Designing a minibinder for rubrerythrin

The target is rubrerythrin from Methylococcaceae, possibly a single domain of it: MKKHLRNFEQAKDVLDYGIDLHGQLGALYHALGRHSDQDRAKLVLDYLGHHERERGQALRRFEQIPDVNGLDVWLQFAPNPDIERLLADCAVRPDASVDDIVDIAMRFDAALIEIYQEASRQAESTPAKGLFDHLVDMATQERQRFVRDVEWVQDI

Starting binder: MISRKEIEDYLVEKLREIFGMPPSEARDVVRELIDAVERGDDAAIEELVERVLERFKGASPYKQVELDYRLGSLVNFAKFLVLRRRLEER

The predicted pose of the binder on its target:
């Protein structure tokens, strides 16, 4: 029940959600890569899987910075259910094209940025708001850079 | 086919955006990185990363985590580009 109707109650819950999502995406991309017969797709999926693992590790490090004791700040919102639907849809399309995979990655990035933005709006405690503002800025810059990197991925 | 020079130029641009390095310094770092990636020398890559990040140890904890992540992301992409180039050479 709780997994289907998750509501973030503390700022820490948002970081835990992001960490878990990146882990699931990394595992998904590696699994798709293991089943692909195409060297190009395997290369892209390996890159994306490793990239997602690094993103989850970065969030874990942010969570462990000494100033983040304010992560018990009270929040009232739930993630957009479209994220869970998209994840489920990816699980039933193991032969998705590289272009489909890139589009999915971009959608997850956008969805996660929206979650951090809402967390920032609701975090009236100074430490938690500062963290989420930083995550919004960092994720937005990374998404813009990923758009440029995609030209190298899709031109193969 | 991607040339080594094209890979170098792109990674130099990214490294300068992240760290604001002078162009000649950024190119030396990128060449060292690509050489280490081509050798599969993870220890050399880690030493290079630590050296680049050393100058930012006075930054805030958030900035240090961000820069470590962004440099790691650049390394991961360098690995992708080197492997892509090898695939195209076959």
């Amino acid at each position: 029940m709780k997994k289907h109707l998750r509501n973030f109650e503390q700022a820490k819950d948002v970081l835990d959600y992001g960490i878990d999502l990146h882990g699931q995406l990394g595992a998904l991309y590696h699994a798709l890569g293991r089943h692909s017969d195409q060297d190009r797709a395997k290369l892209v999926l390996d890159y994306l899987g490793h990239h997602e693992r690094e993103r989850g590790q970065a969030l874990r490090r942010f969570e462990q910075i000494p100033d983040v004791n304010g992560l018990d700040v009270w929040l009232q919102f739930a993630p957009n259910p479209d994220i869970e639907r998209l994840l489920a849809d990816c699980a039933v399309r193991p032969d998705a094209s590289v272009d489909d995979i890139v589009d999915i990655a971009m959608r997850f990035d956008a969805a996660l940025i929206e979650i951090y933005q809402e967390a920032s709006r609701q975090a009236e405690s100074t430490p938690a708001k500062g963290l989420f503002d930083h995550l919004v800025d960092m994720a937005t810059q990374e998404r813009q850079r990923f758009v440029r990197d995609v030209e190298w991925v899709q031109d193969i | 086919m991607i040339s080594r020079k094209e890979i170098e130029d792109y990674l130099v641009e990214k490294l300068r955006e992240i760290f604001g390095m002078p162009p000649s310094e950024a190119r030396d770092v990128v060449r060292e990185l690509i050489d280490a990636v081509e050798r599969g020398d993870d220890a050399a890559i880690e030493e290079l990363v630590e050296r680049v990040l050393e100058r930012f140890k006075g930054a805030s904890p958030y900035k240090q985590v961000e820069l470590d992540y962004r440099l790691g992301s650049l390394v991961n992409f360098a690995k992708f580009l080197v492997l892509r180039r090898r695939l195209e050479e076959r």

However plausible they look, all structures and binding effects here are computed, not measured.

In the binder, I18 (helix 1) grazes target R145, and Y62 (helix 4) rests against target F62, I65, L131 and H134. Is I18->E with Y62->K predicted to favour binding?

Result: Neutral, neither favourable nor harmful, so the starting binder remains the template. E18 forms a salt bridge with target R145, while K62 keeps only target H134. Binder Y10 and K14 lose their polar links to target D149, so gains and losses may cancel.

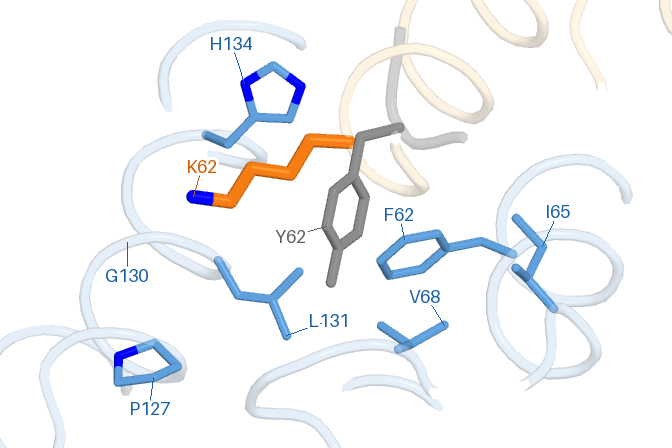
Y62->K near target F62, I65 and H134, with the old side chain gray, the new one orange and target residues blue. Only one of the repeated predictions is pictured each time, with dashes for its possible hydrogen bonds; some don't hold up in repeat predictions, and the text doesn't count them.

On binder helix 4, F77 meets target Y47 and D149, and F80 covers target L43, V44, Y47 and V153. After F77->G and F80->I, is the binder expected to attach better?

Result: No, it is predicted to attach less well. The binder shifts, G77 has no steady contact, and I80 touches target Y47 and W152. Removing both rings probably leaves this largely hydrophobic patch poorly covered.

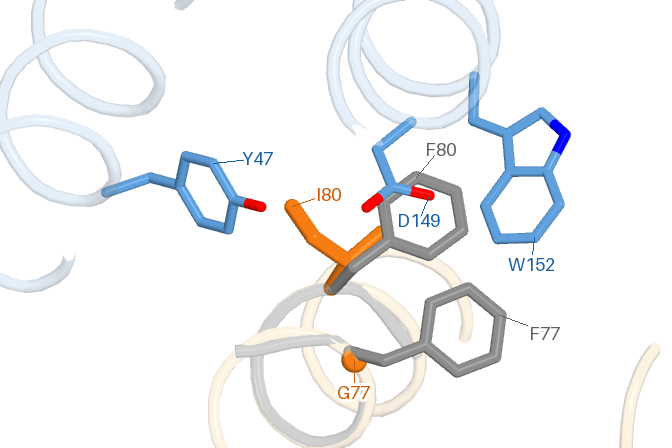
F77->G and F80->I near target Y47, D149 and W152, with the old binder laid onto the new pose.

Binder Y10 (helix 1) hydrogen-bonds to target D149 and touches W152, while binder Y69 (helix 4) lies against target E54, R55, A58, M138 and E142. Could Y10->K with Y69->F weaken the modelled interaction?

Result: Unlikely; it is predicted to strengthen it, and this design becomes the template. K10 keeps target W152 but not the hydrogen bonds, and F69 adds target H51. Dropping the hydroxyl may make the ring cheaper to bury, though either mutation could be responsible.

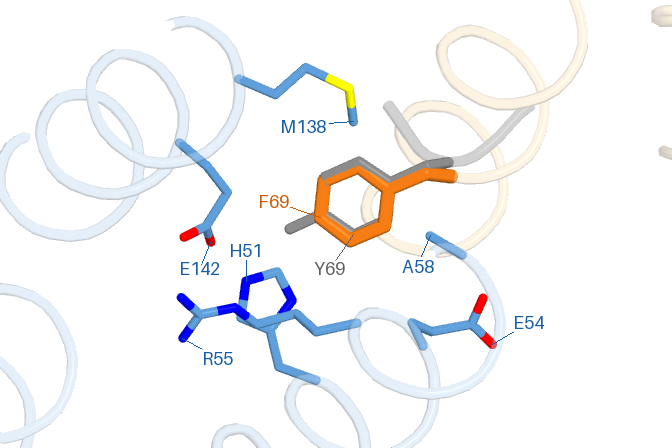
Y69->F among target H51, E54, R55, A58, M138 and E142.

On binder helix 4, V65 contacts target A58, R61 and F62, and G72 skims target E54. Is the V65->L, G72->Y design predicted to bind more tightly than the template?

Result: No, about as tightly. L65 trades target R61 for L59 and M138, and Y72 leans on target E54 and R61. There seems to be room for the extra bulk, but little reward.

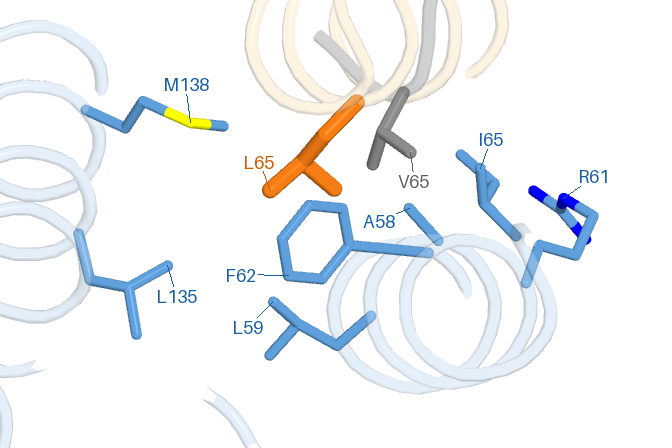
V65->L near target A58, L59, F62 and M138.

Binder E66 (helix 4) touches target M138, and binder F69 spans target H51, E54, R55, A58, M138 and E142. With E66->I and F69->V, does the modelled binder still hold on as well?

Result: No, it is predicted to hold on less well. I66 keeps target M138, but V69 loses target H51, E54 and A58. Valine is probably too short to fill the space the ring occupied.

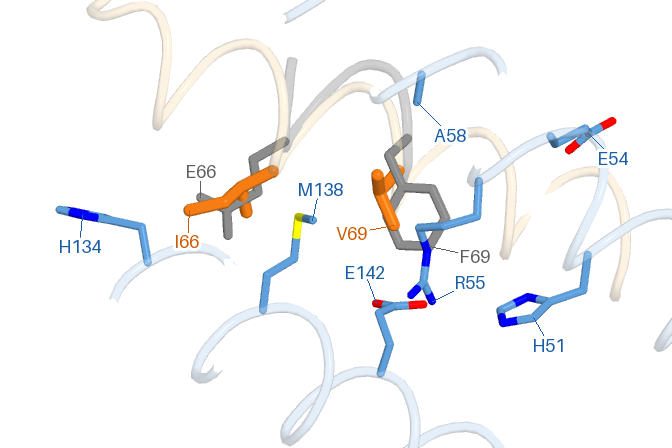
E66->I and F69->V near target R55, M138 and E142.

Binder E66 lies beside target M138, and binder R70 (helix 4) presses against the similarly charged target R145. Would E66->Q with R70->E be a favourable change in the prediction?

Result: It is predicted to be neutral. Q66 hydrogen-bonds to target H134, and E70 forms a salt bridge with target R145. Such polar links may gain little over contact with water.

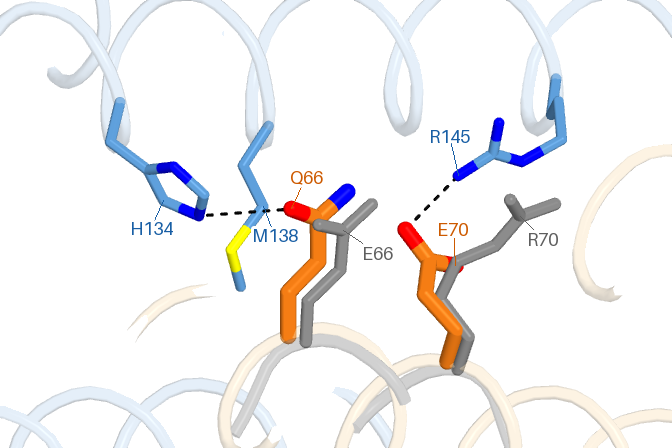
E66->Q and R70->E beside target H134, M138 and R145.

Binder V65 meets target A58, R61 and F62, while binder F77 now nestles against target Y47, D149, W152 and V153. After V65->A and F77->R, should the binder attach better?

Result: No, it is predicted to attach far less well. The pose moves, A65 retains only target F62, and R77 lies against target R145. A charged chain likely replaces the ring poorly, and shrinking position 65 may add to the loss.

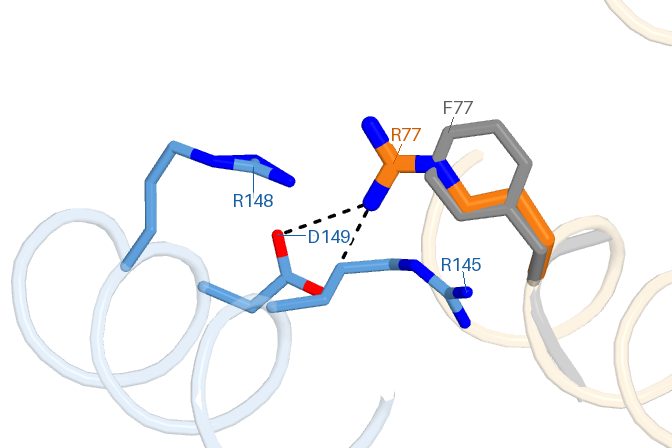
F77->R near target R145, R148 and D149, with the old binder overlaid on the new pose.

Binder R70 neighbours target R145, and binder F80 covers target L43, V44, Y47 and V153. Could R70->E with F80->Q weaken the interaction?

Result: Yes, the prediction is weaker. E70 again pairs with target R145. Q80 hydrogen-bonds to target D46 and keeps Y47, but abandons L43, V44 and V153. Since R70->E appeared in a neutral design, the lost hydrophobic cover is the likelier cause.

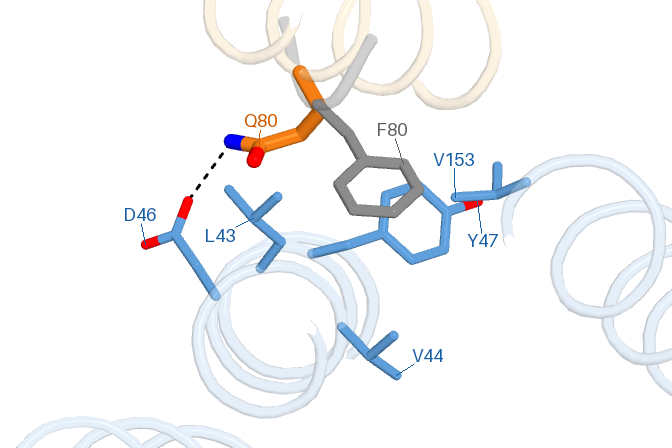
F80->Q near target L43, V44, D46, Y47 and V153.

Binder F77 touches target Y47, D149, W152 and V153, and binder E88, late in helix 4, brushes target R40. Is the F77->V, E88->Q design expected to bind more tightly than the template?

Result: No, less tightly in the prediction. V77 reaches only target W152, and Q88 has no lasting contact. Valine is hydrophobic too, so size and shape probably matter here.

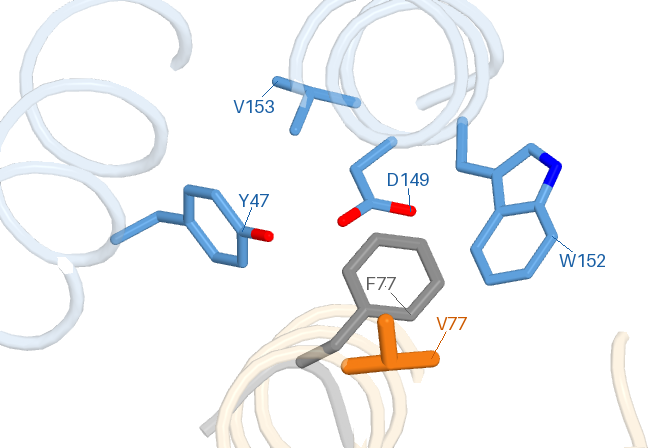
F77->V near target Y47, D149, W152 and V153.

On binder helix 4, E66 contacts target M138 and L81 contacts target W152. With E66->K and L81->A, does the binder still hold on as well?

Result: No, its predicted hold is far weaker. K66 only grazes target M138, while A81 still touches target W152. Thinner packing or the charge reversal may contribute, but the contacts do not explain so large a drop.

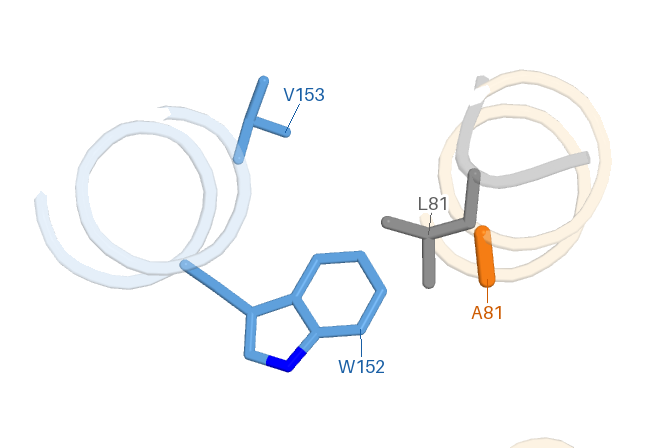
L81->A beside target W152 and V153.

Binder D68 (helix 4) forms a salt bridge with target R61, and binder E88 brushes target R40. Is D68->S with E88->A predicted to help binding?

Result: It neither helps nor harms in the prediction. S68 scarcely reaches target R61, and A88 makes no steady contact, suggesting that both acids are dispensable.

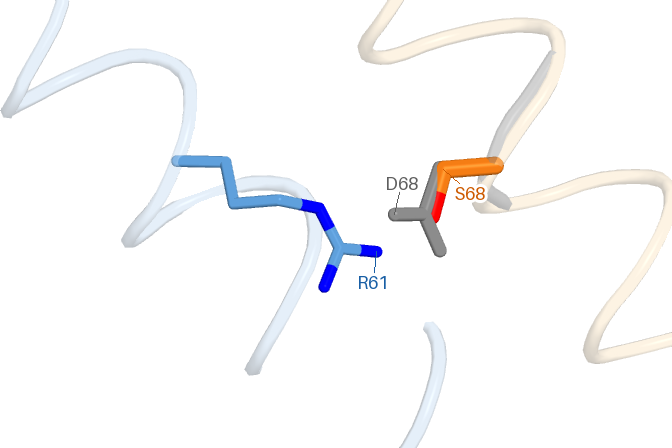
D68->S beside target R61.

Binder K10 rests on target W152, and binder F69 sits among target H51, E54, R55, A58, M138 and E142. After K10->I and F69->W, is attachment expected to improve?

Result: No, it is predicted to be far weaker. I10 keeps target W152. W69 gains target L59 and A139 but loses H51, E54 and A58. The larger ring may not fit as phenylalanine does, although its effect is not isolated.

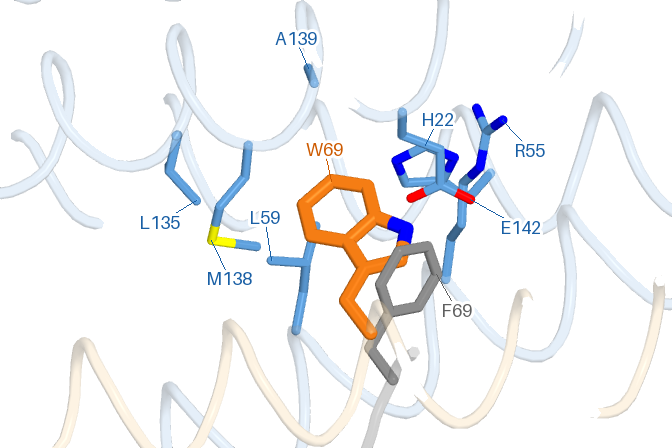
F69->W among target R55, L59, M138, A139 and E142.

Binder K14 (helix 1) makes a salt bridge with target D149, and binder V65 touches target A58, R61 and F62. Could K14->L with V65->L weaken the interaction?

Result: Yes, it is predicted to weaken it. L14 has no steady partner, while L65 again reaches target L59 and M138. V65->L was tolerated before, which points toward losing the lysine. Still, the first design lost that salt bridge without apparent harm.

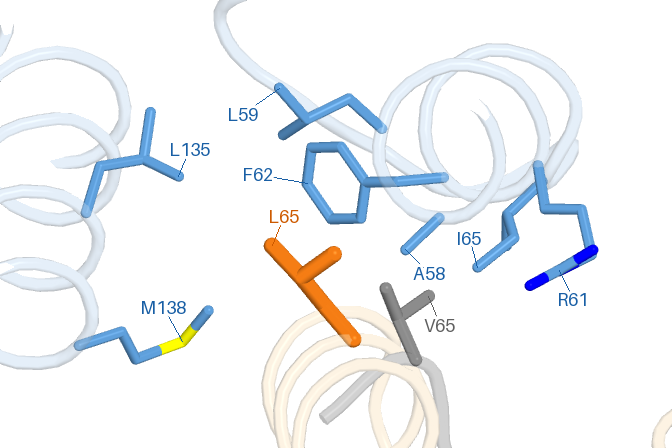
V65->L near target A58, L59, R61, F62 and M138.

Binder Y62 lies against target F62, I65, V68, L131 and H134, and binder G72 skims target E54. Does the Y62->R, G72->E design bind more tightly than the template?

Result: Yes, more tightly in the prediction, and it becomes the template. R62 keeps target F62 and H134, and E72 only grazes target E54. Binder N76 gains a hydrogen bond to the backbone of target Y47. The mutated residues' contacts do not explain the gain, though replacing glycine may steady the helix.

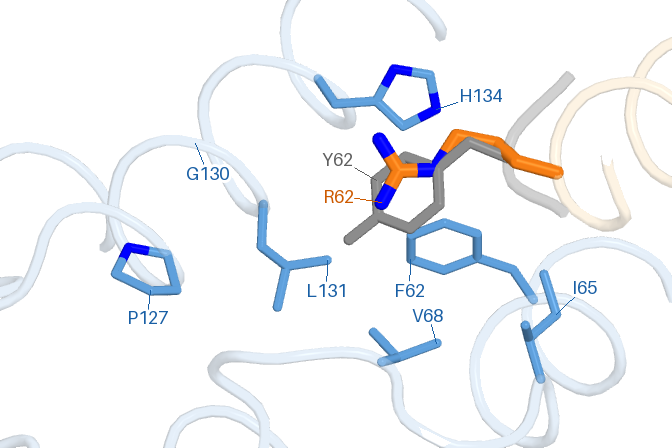
Y62->R near target F62, I65, L131 and H134.

Binder E66 now has no steady contact, and binder F80 still covers target L43, V44, Y47 and V153. With E66->T and F80->W, does the binder hold on as well as before?

Result: Yes, it is predicted to hold just as well, and the template stays. T66 brushes target F62 and H134. W80 keeps the whole patch and adds target V150, but binder N76 loses its hydrogen bond. This site seems to accept either large ring.

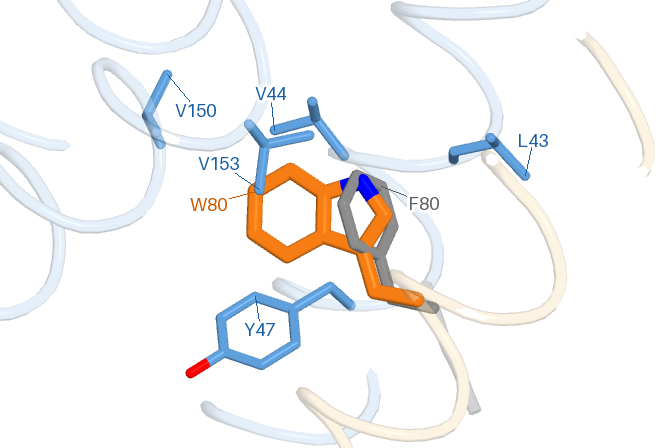
F80->W against target L43, V44, Y47, V150 and V153.

The best design carries Y10->K, Y62->R, Y69->F and G72->E. It has a confidently modelled interface and is predicted to bind far better than the starting binder: MISRKEIEDKLVEKLREIFGMPPSEARDVVRELIDAVERGDDAAIEELVERVLERFKGASPRKQVELDFRLESLVNFAKFLVLRRRLEER

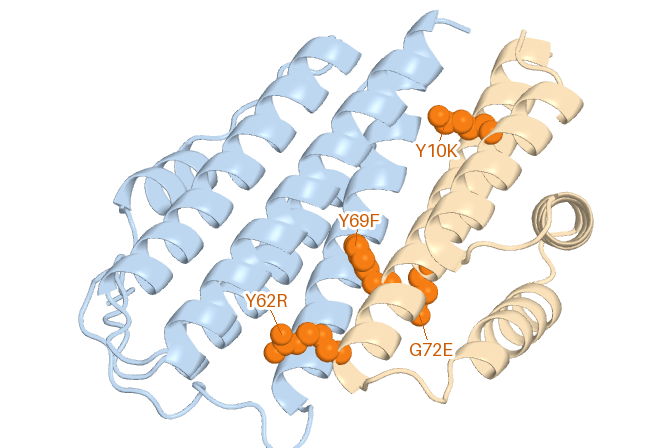
The final complex, with the target pale blue, the binder pale orange and side chains that differ from the start as orange spheres.

What does this target want from a binder? The predictions favour an interface carried by aromatic rings along binder helix 4: phenylalanine at 69 against target H51, E54, R55, A58 and E142, phenylalanine at 77 against target Y47, W152 and V153, and phenylalanine or tryptophan at 80 over target L43, V44 and Y47. They also favour keeping binder L81 beside target W152, K14 near target D149, and valine or leucine at binder position 65, along with K10 and the R62 and E72 pair.

Because mutations came in pairs, each preference is an inference. The predictions argue against valine or tryptophan at binder position 69, small or charged residues at 77, isoleucine or glutamine at 80, and E66->K combined with L81->A. Adding salt bridges to target R145 brings no predicted gain, so well-fitted hydrophobic contact appears to matter more.